# Side-chain swaps in a nanobody against an EVE domain-containing protein

The target, an EVE domain-containing protein from Sulfolobaceae, presents a largely helical site where a few aliphatic side chains lie among many charged ones. A binder has to cover the nonpolar surface without stripping water from charges that it cannot pair.

Target sequence: MVEKEELIERMLSRGFRKLTGPPEDWLKALVDMEWGFRDKDRLRKEWENIDEGDVFIFHSMKTEHLGDYDTPTGIIGVGIISSKFVGEDKDTGFEPPNLRPLRIKFGEMWWFGDVNKINAKETFHEKVRKGKLYLKREIDFLLLNCVTFSEMKAKGFTISTQGAIQNVRQDKWKPLVELISPRLRFRLTNSS

Starting nanobody: EVQLVESGGGLVQPGGSLRLSCAASGFTFSRSLMYWVRQAPGKGLEWVSEISGSGSYTKYPQSVRGRFTISRDNAKNTLYLQMNSLRPEDTAVYYCAKGEITFDGDGPIGITLVRGQGTLVTVSS

Structure prediction before any mutation:
């Protein structure tokens, strides 16, 4: 278990990386406490460099699958790695299964939105079967209190929006943590 | 009044070992992320190791990985650094350190390190 203050200190002392995906993938990550990468040369090298205890911020991009749904883009949470493995991803919802075999498991996640209003016992596949409107409601809770790119720009900095996984440059650590720290409100652990 | 007192430094031959200790007081040691940092003559401060309050998370730069081991005994409020396979380039003053988060309003904006007086390690034949 990692105290909020220790998480903040790790982020400021050792830094963190950014994972990027659409909000439907973040909803799946909430349920599974996992994330995955396609097995491509660059992504395999990045995945191989992930260690237990590494910190990632969650970057939500625009959805590709929910039509005209206008979602905020930006940072929606933080995760701490407990393990990694090569394995099956059986429930991708909108994509073929096993597309992302390079897996990471989160031991702990901190979400900015009120994830207590999301049914975490329901698999992502079950949510997809309930339809687009149901998914949009849960995604709205997930994205609440997003740290937007407009907020970052107003504080005088930007971060890259490209790539599935990226290091956050050291000059961005302080201003990002200043925006993130008051939003570290909803904690989930893998040990339960 | 954070107090950190390092000990265990000395002269050692290349390939040798030393164990550094740090006695901590004035704060809740078991809840504090702790560090070893070092400073070679004429050089800047270099991070050497980090350990979580529980001891379950440790981190090292590539220059010392596999040779140095950080540990803690929370019952004794003591931090340790086991240094093996020492090299002349490990010669430095070694400091035990505690991070203090700097705040601006309600938000954290950075870390400063509170460190002790240090203990000199000299690796020479």
């Amino acid at each position: 278990m990692v105290e909020k203050e220790e998480l903040i200190e790790r982020m400021l002392s050792r830094g963190f990386r950014k994972l990027t995906g659409p909000p439907e993938d973040w909803l799946k990550a909430l349920v599974d406490m996992e994330w995955g990468f396609r097995d491509k040369d660059r992504l395999r090298k990045e995945w191989e460099n992930i260690d237990e205890g590494d910190v990632f911020i969650f970057h939500s991009m625009k959805t590709e699958h929910l039509g005209d749904y206008d979602t905020p883009t930006g940072i929606i949470g933080v995760g701490i790695i407990s393990s990694k493995f090569v394995g099956e991803d059986k429930d991708t919802g909108f994509e073929p299964p096993n597309l992302r075999p390079l897996r990471i498991k989160f031991g702990e996640m901190w979400w900015f939105g009120d994830v207590n209003k999301i049914n975490a016992k329901e698999t992502f596949h079950e949510k997809v079967r309930k339809g687009k409107l149901y998914l949009k409601r849960e995604i709205d809770f997930l994205l609440l209190n997003c740290v937007t790119f407009s907020e970052m720009k107003a504080k005088g900095f930007t971060i890259s929006t490209q790539g599935a996984i990226q290091n956050v440059r050291q000059d961005k650590w302080k201003p990002l943590v200043e925006l993130i720290s008051p939003r570290l409100r909803f904690r989930l652990t893998n040990s339960s | 009044e954070v107090q950190l007192v390092e000990s265990g430094g000395g002269l050692v031959q290349p390939g040798g070992s030393l164990r550094l200790s740090c006695a901590a007081s004035g704060f809740t040691f078991s809840r504090s992320l702790m560090y070893w940092v070092r400073q070679a003559p004429g050089k800047g401060l270099e991070w050497v190791s980090e350990i979580s309050g529980s001891g379950s998370y440790t981190k090292y730069p590539q220059s010392v990985r596999g040779r140095f081991t950080i540990s803690r005994d929370n019952a004794k409020n003591t931090l340790y650094l086991q240094m093996n396979s020492l090299r002349p380039e490990d010669t430095a003053v070694y400091y035990c350190a505690k991070g203090e988060i700097t705040f601006d309003g309600d938000g954290p904006i950075g870390i400063t390190l509170v460190r002790g007086q240090g203990t000199l390690v000299t690796v020479s034949s």

All structures and binding effects here come from computation, not measurement. Numbering runs sequentially along each chain and follows no antibody scheme. Each trial is compared with the reference, the best design so far, which at first is the starting nanobody.

## Trial 1: Y57->E and G99->H

Binder Y57 in CDR2 rests against target R10 and G53, while G99 in CDR3 grazes target E9. Following these swaps, the nanobody is predicted to bind more weakly. No reliable pose emerges, so the cause could be the lost aromatic ring, the added bulk at 99, or both.

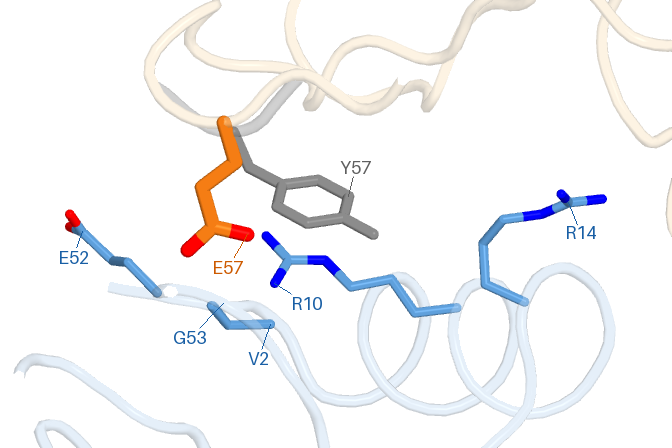
Y57->E, overlaid on the reference pose near target R10, R14, E52 and G53, with the old side chain gray, the new one orange and target residues blue. The close-ups each come from a single predicted structure, whose polar contacts are dashed; only those that persist from model to model count as bonds in the text.

## Trial 2: S52->N and I111->S

Binder S52 in CDR2 lightly touches target E6 and R10, and I111 in CDR3 lies against target E9, L12 and S13. The modelled interface is likely worse than that of the reference. The variant's placement is uncertain. Serine probably gives up nonpolar cover over the target helix, though the two swaps cannot be separated.

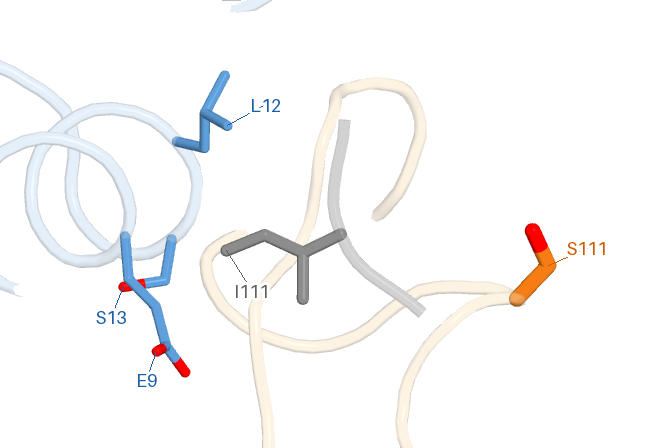
I111->S, overlaid on the reference pose beside target E9, L12 and S13.

## Trial 3: R31->K and I109->Q

Binder R31 in CDR1 has no consistent partner, and I109 in CDR3 leans on target E178. This pair of swaps is expected to make the nanobody bind more tightly.

Q109 hydrogen-bonds to target K174 and E178 and packs against K174, while K31 just reaches target E6. An unfavorable approach between binder D104 and target E178 also disappears. An amide plausibly suits these charged neighbors better than isoleucine does, but neither swap is tested alone. Both carry forward.

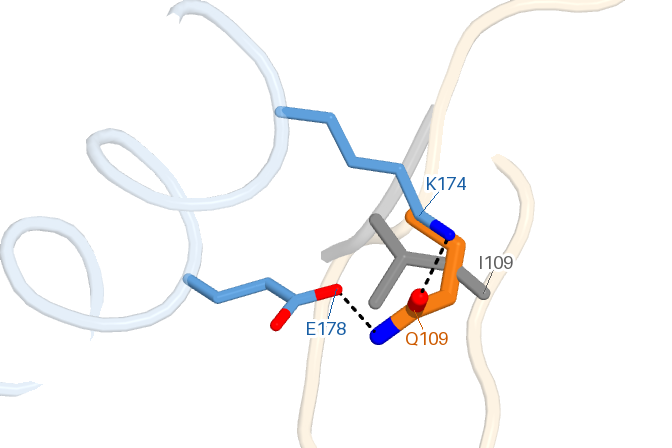
I109->Q with target K174 and E178.

## Trial 4: Y35->S

Binder Y35 in CDR1 hydrogen-bonds to target E9 and sits against S13. With Y35->S, the modelled complex seems far more loosely bound. There is no dependable pose to inspect. Serine keeps a hydroxyl but is probably too short to deliver it to the carboxylate or replace the ring's packing.

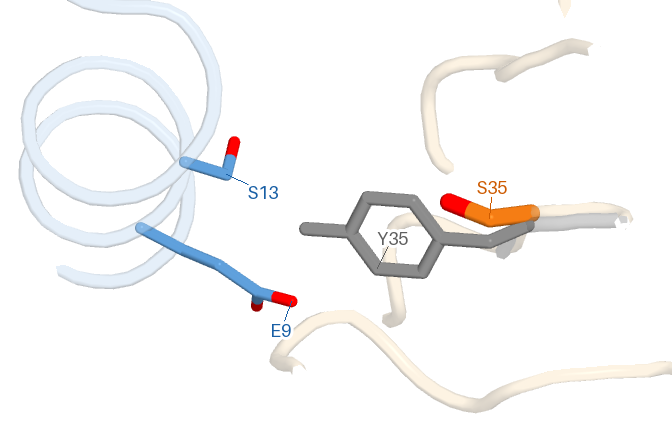
Y35->S, overlaid on the reference pose near target E9 and S13.

## Trial 5: Y57->V and I101->L

Binder Y57 contacts target R10 and G53, and I101 in CDR3 nestles against target E5, I8 and E9. The variant's predicted affinity is far lower than the reference's. Its contacts cannot be assigned with confidence. Valine lacks the reach of tyrosine and leucine branches differently from isoleucine, so either could spoil the fit.

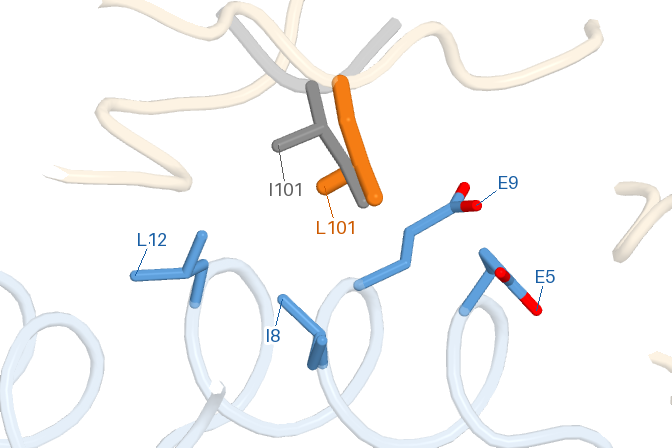
I101->L among target E5, I8, E9 and L12.

## Trial 6: L33->V

Binder L33 in CDR1 lies across target E9 and R10. Following L33->V, computed binding is much weaker, and no clear pose results. Valine is one carbon shorter and may fail to reach the nonpolar stems of these charged side chains.

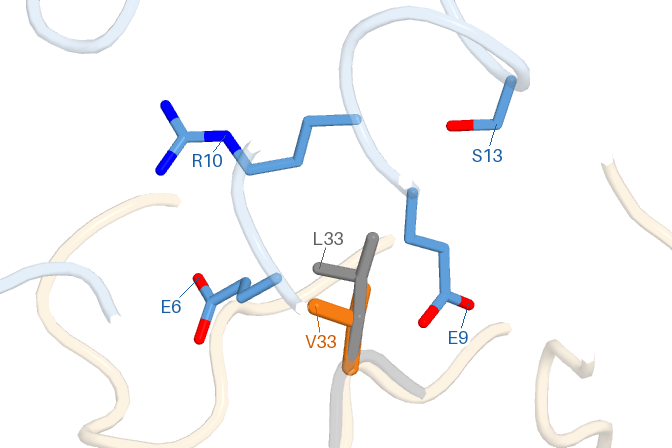
L33->V, overlaid on the reference pose near target E6, E9, R10 and S13.

## Trial 7: Y57->Q and Q109->Y

Binder Y57 covers target R10 and G53, while Q109 hydrogen-bonds to target K174 and E178. The predicted interface is likely far worse than the reference's, and its geometry is unresolved. Removing a ring at 57 may cost packing, and adding one at 109 may crowd the loop. The trial cannot distinguish these effects.

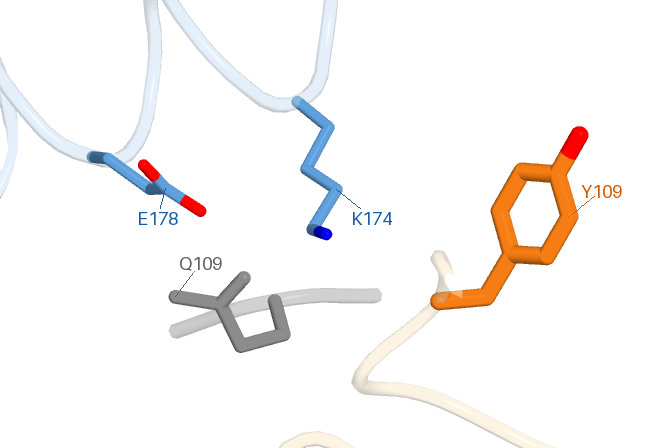
Q109->Y, overlaid on the reference pose beside target K174 and E178.

## Trial 8: G99->A

Binder G99 makes only glancing contact with target E9. With alanine here, the nanobody is expected to bind much more loosely. No trustworthy pose shows why. The position may lack room for even a methyl, or need backbone angles that favor glycine. Either would also fit the earlier variant carrying histidine.

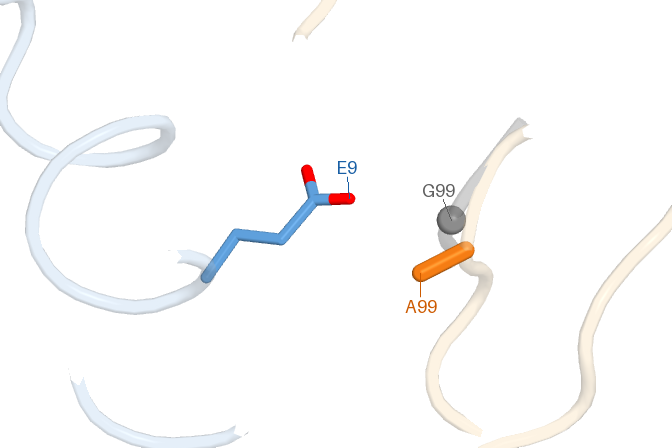
G99->A, overlaid on the reference pose next to target E9.

## Trial 9: G110->P

Binder G110 in CDR3 brushes target L12. With G110->P, the computed complex seems far less tightly held, and the nanobody has no well-defined placement. Proline restricts the backbone and removes its amide hydrogen, which could distort the loop.

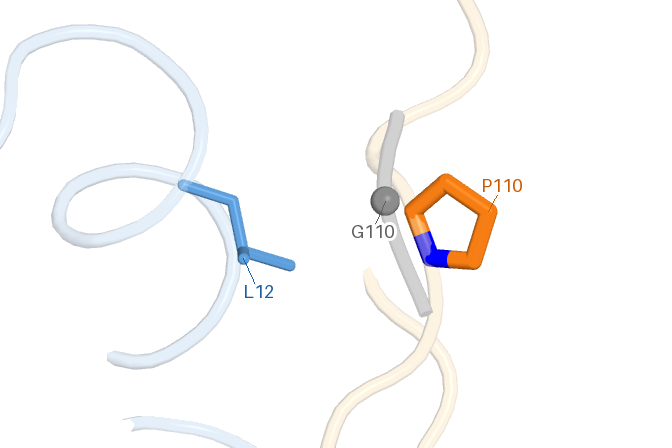
G110->P, overlaid on the reference pose near target L12.

## Trial 10: G110->A

The same binder glycine, at the edge of target L12, now gains only a methyl. Predicted affinity is far below the reference's, again without a reliable pose. This suggests that the difficulty extends beyond proline's rigidity to the loss of glycine itself.

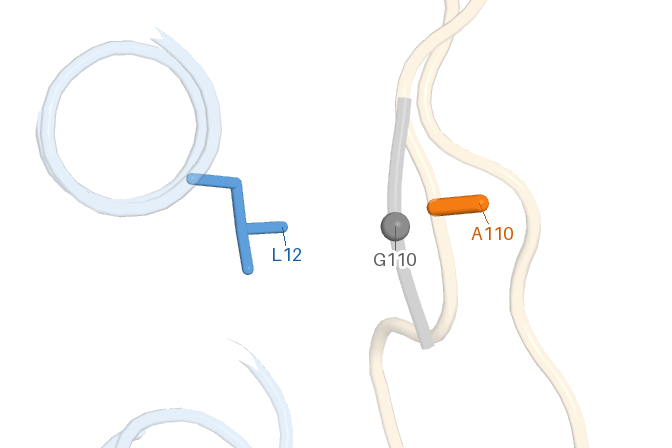
G110->A beside target L12.

## Trial 11: G110->I

A branched hydrophobic residue replaces binder G110, which scarcely meets target L12. Following this swap, the nanobody is predicted to bind far more weakly, and its contacts remain uncertain. All three replacements fare poorly, so the loop probably depends on glycine's small size or backbone freedom.

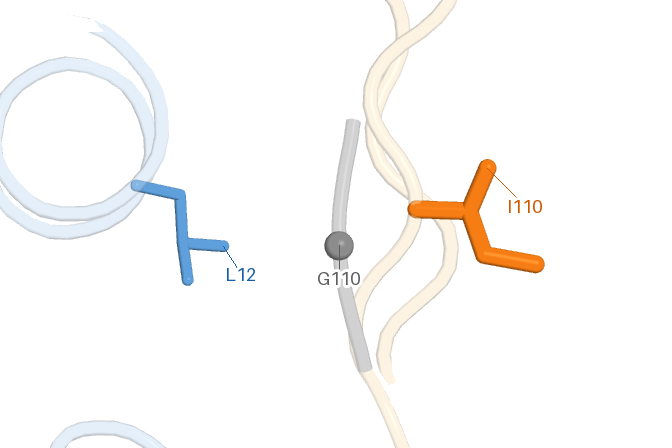
G110->I next to target L12.

## Trial 12: G107->V

Binder G107 in CDR3 makes no lasting contact with the target. The modelled interface for G107->V is likely better than that of the reference. V107 now packs against target E178, presumably using the glutamate's methylene groups as a nonpolar surface. The swap joins K31 and Q109 in the reference.

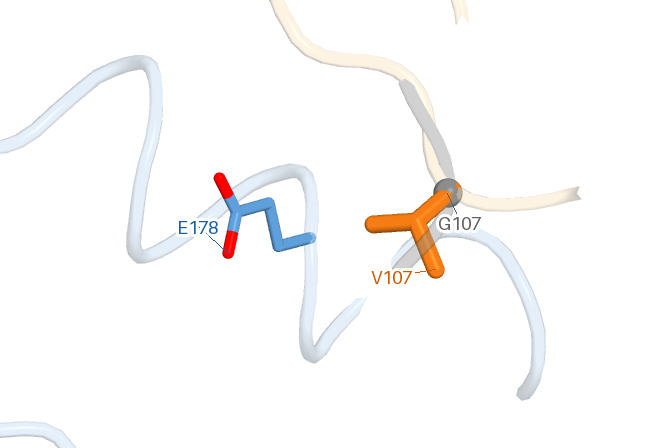
G107->V with target E178.

## Trial 13: P108->M

Binder P108 in CDR3 sits against target I8, V177 and S181. The methionine variant is expected to bind much more loosely.

M108 contacts target L12, V177 and E178, and binder L33 gains target E6. However, binder V107 loses its packing with target E178, Q109 its packing with target K174, and framework R65 its salt bridge to target D51. The longer side chain appears to fit only by displacing its neighbors.

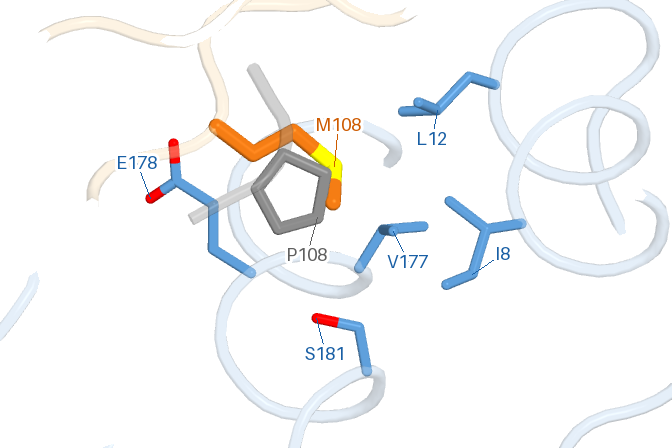
P108->M among target I8, L12, V177, E178 and S181.

## Trial 14: L33->G

This swap removes the binder side chain that spans target E9 and R10. With L33->G, the modelled complex seems far more weakly bound, and no convincing pose appears. Together with the valine result, this points to a need for leucine's reach.

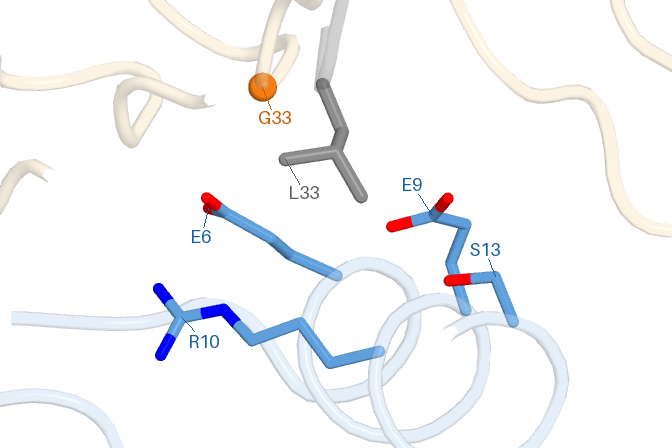
L33->G near target E6, E9, R10 and S13.

## Trial 15: P108->A

Alanine replaces the binder proline that touches target I8, V177 and S181. The variant's predicted affinity is higher than the reference's.

Binder A108 and D106 both gain backbone hydrogen bonds with target S181, and binder F103 settles against target E5 and I8. In exchange, binder E50 loses its salt bridge to target R14, and Q109 gives up a hydrogen bond and packing with target K174, though a backbone hydrogen bond links the two. A small, less constrained residue may let CDR3 reseat in a way that methionine does not. A108 carries forward.

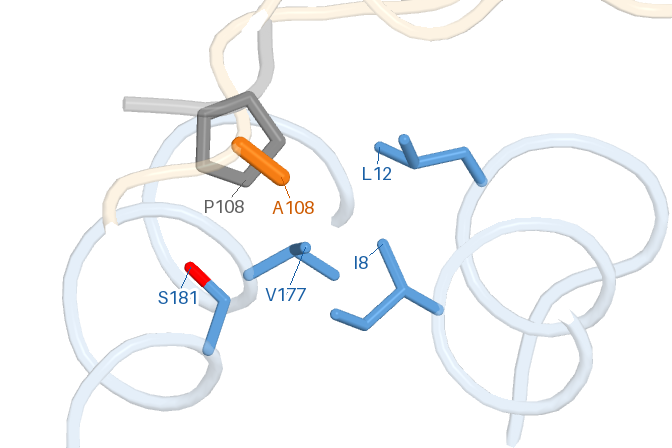
P108->A with target I8, L12, V177 and S181.

## Trial 16: Y57->D and V107->H

Binder Y57 rests on target R10 and G53, and V107 now touches target E178 and P182. Following both swaps, computed binding is far weaker.

D57 forms a salt bridge with target R10, and H107 keeps valine's partners. Binder E50 regains its bridge to target R14, binder K59 packs against R14, and binder L33 reaches target E6. These gains do not explain the result. Lost aromatic packing or the cost of burying polar groups may contribute.

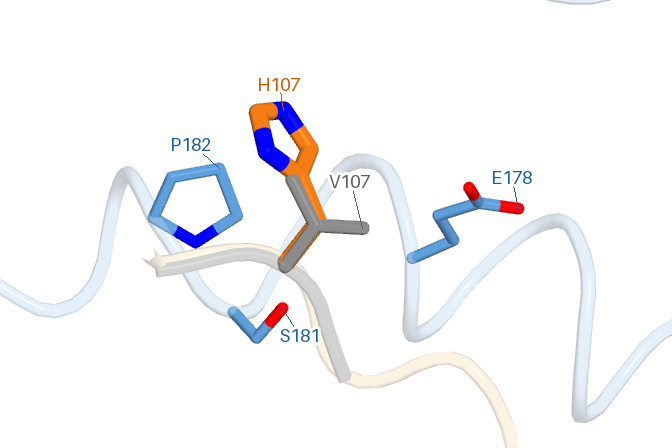
V107->H beside target E178, S181 and P182.

## Trial 17: Q109->S

Binder Q109 is linked to target K174 by a backbone hydrogen bond. The modelled interface for Q109->S is likely about equal to the reference's. S109 keeps that bond, although binder D106 loses its backbone bond with target S181. The glutamine side chain seems to matter little in this version of the loop. The reference retains Q109.

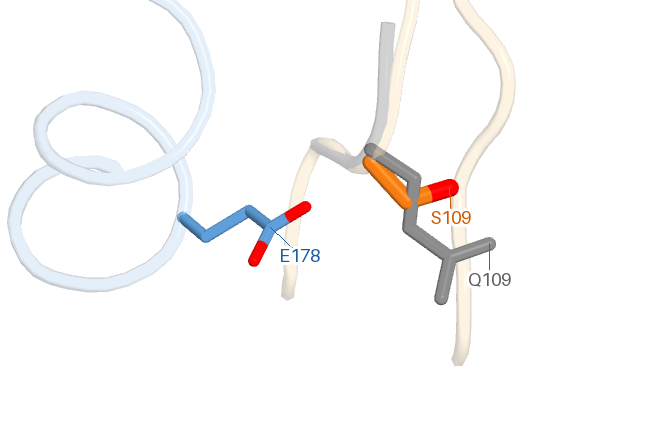
Q109->S near target E178.

## The design with R31->K, G107->V, P108->A and I109->Q

The best design overall comes from trial 15: EVQLVESGGGLVQPGGSLRLSCAASGFTFSKSLMYWVRQAPGKGLEWVSEISGSGSYTKYPQSVRGRFTISRDNAKNTLYLQMNSLRPEDTAVYYCAKGEITFDGDVAQGITLVRGQGTLVTVSS

It is predicted to bind far better than the starting nanobody, with moderate confidence in the modelled interface.

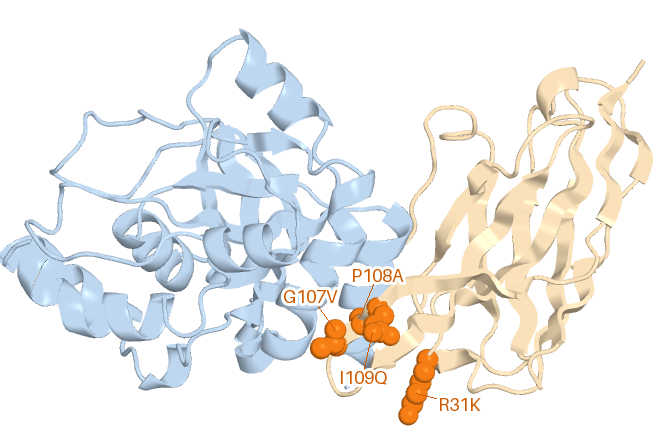
The whole final complex, with the target pale blue, the binder pale orange and side chains that differ from the start as orange spheres.

## What this target wants from a binder

Along the target helix from E5 to R14, the predictions favor aliphatic and aromatic side chains with enough reach. Single swaps support binder L33 for packing and Y35 for packing and hydrogen bonding. Binder W47, Y57, I101, F103 and I111 extend this cover, although Y57, I101 and I111 are changed only in pairs and the others are untested. Binder K59 and R65, also untested, pair with target D54 and D51.

Along the target helix from K174 to P182, the predictions favor a compact CDR3 surface: valine at 107 for packing, alanine at 108, and backbone hydrogen bonds with target S181 and K174. In that setting, glutamine and serine serve about equally at 109.

The predictions disfavor shortening binder L33 or Y35, placing a long side chain at 108, and replacing G99 or G110, however slight their contacts look. Extra salt bridges alone are no assurance of better predicted binding, even on a site this charged.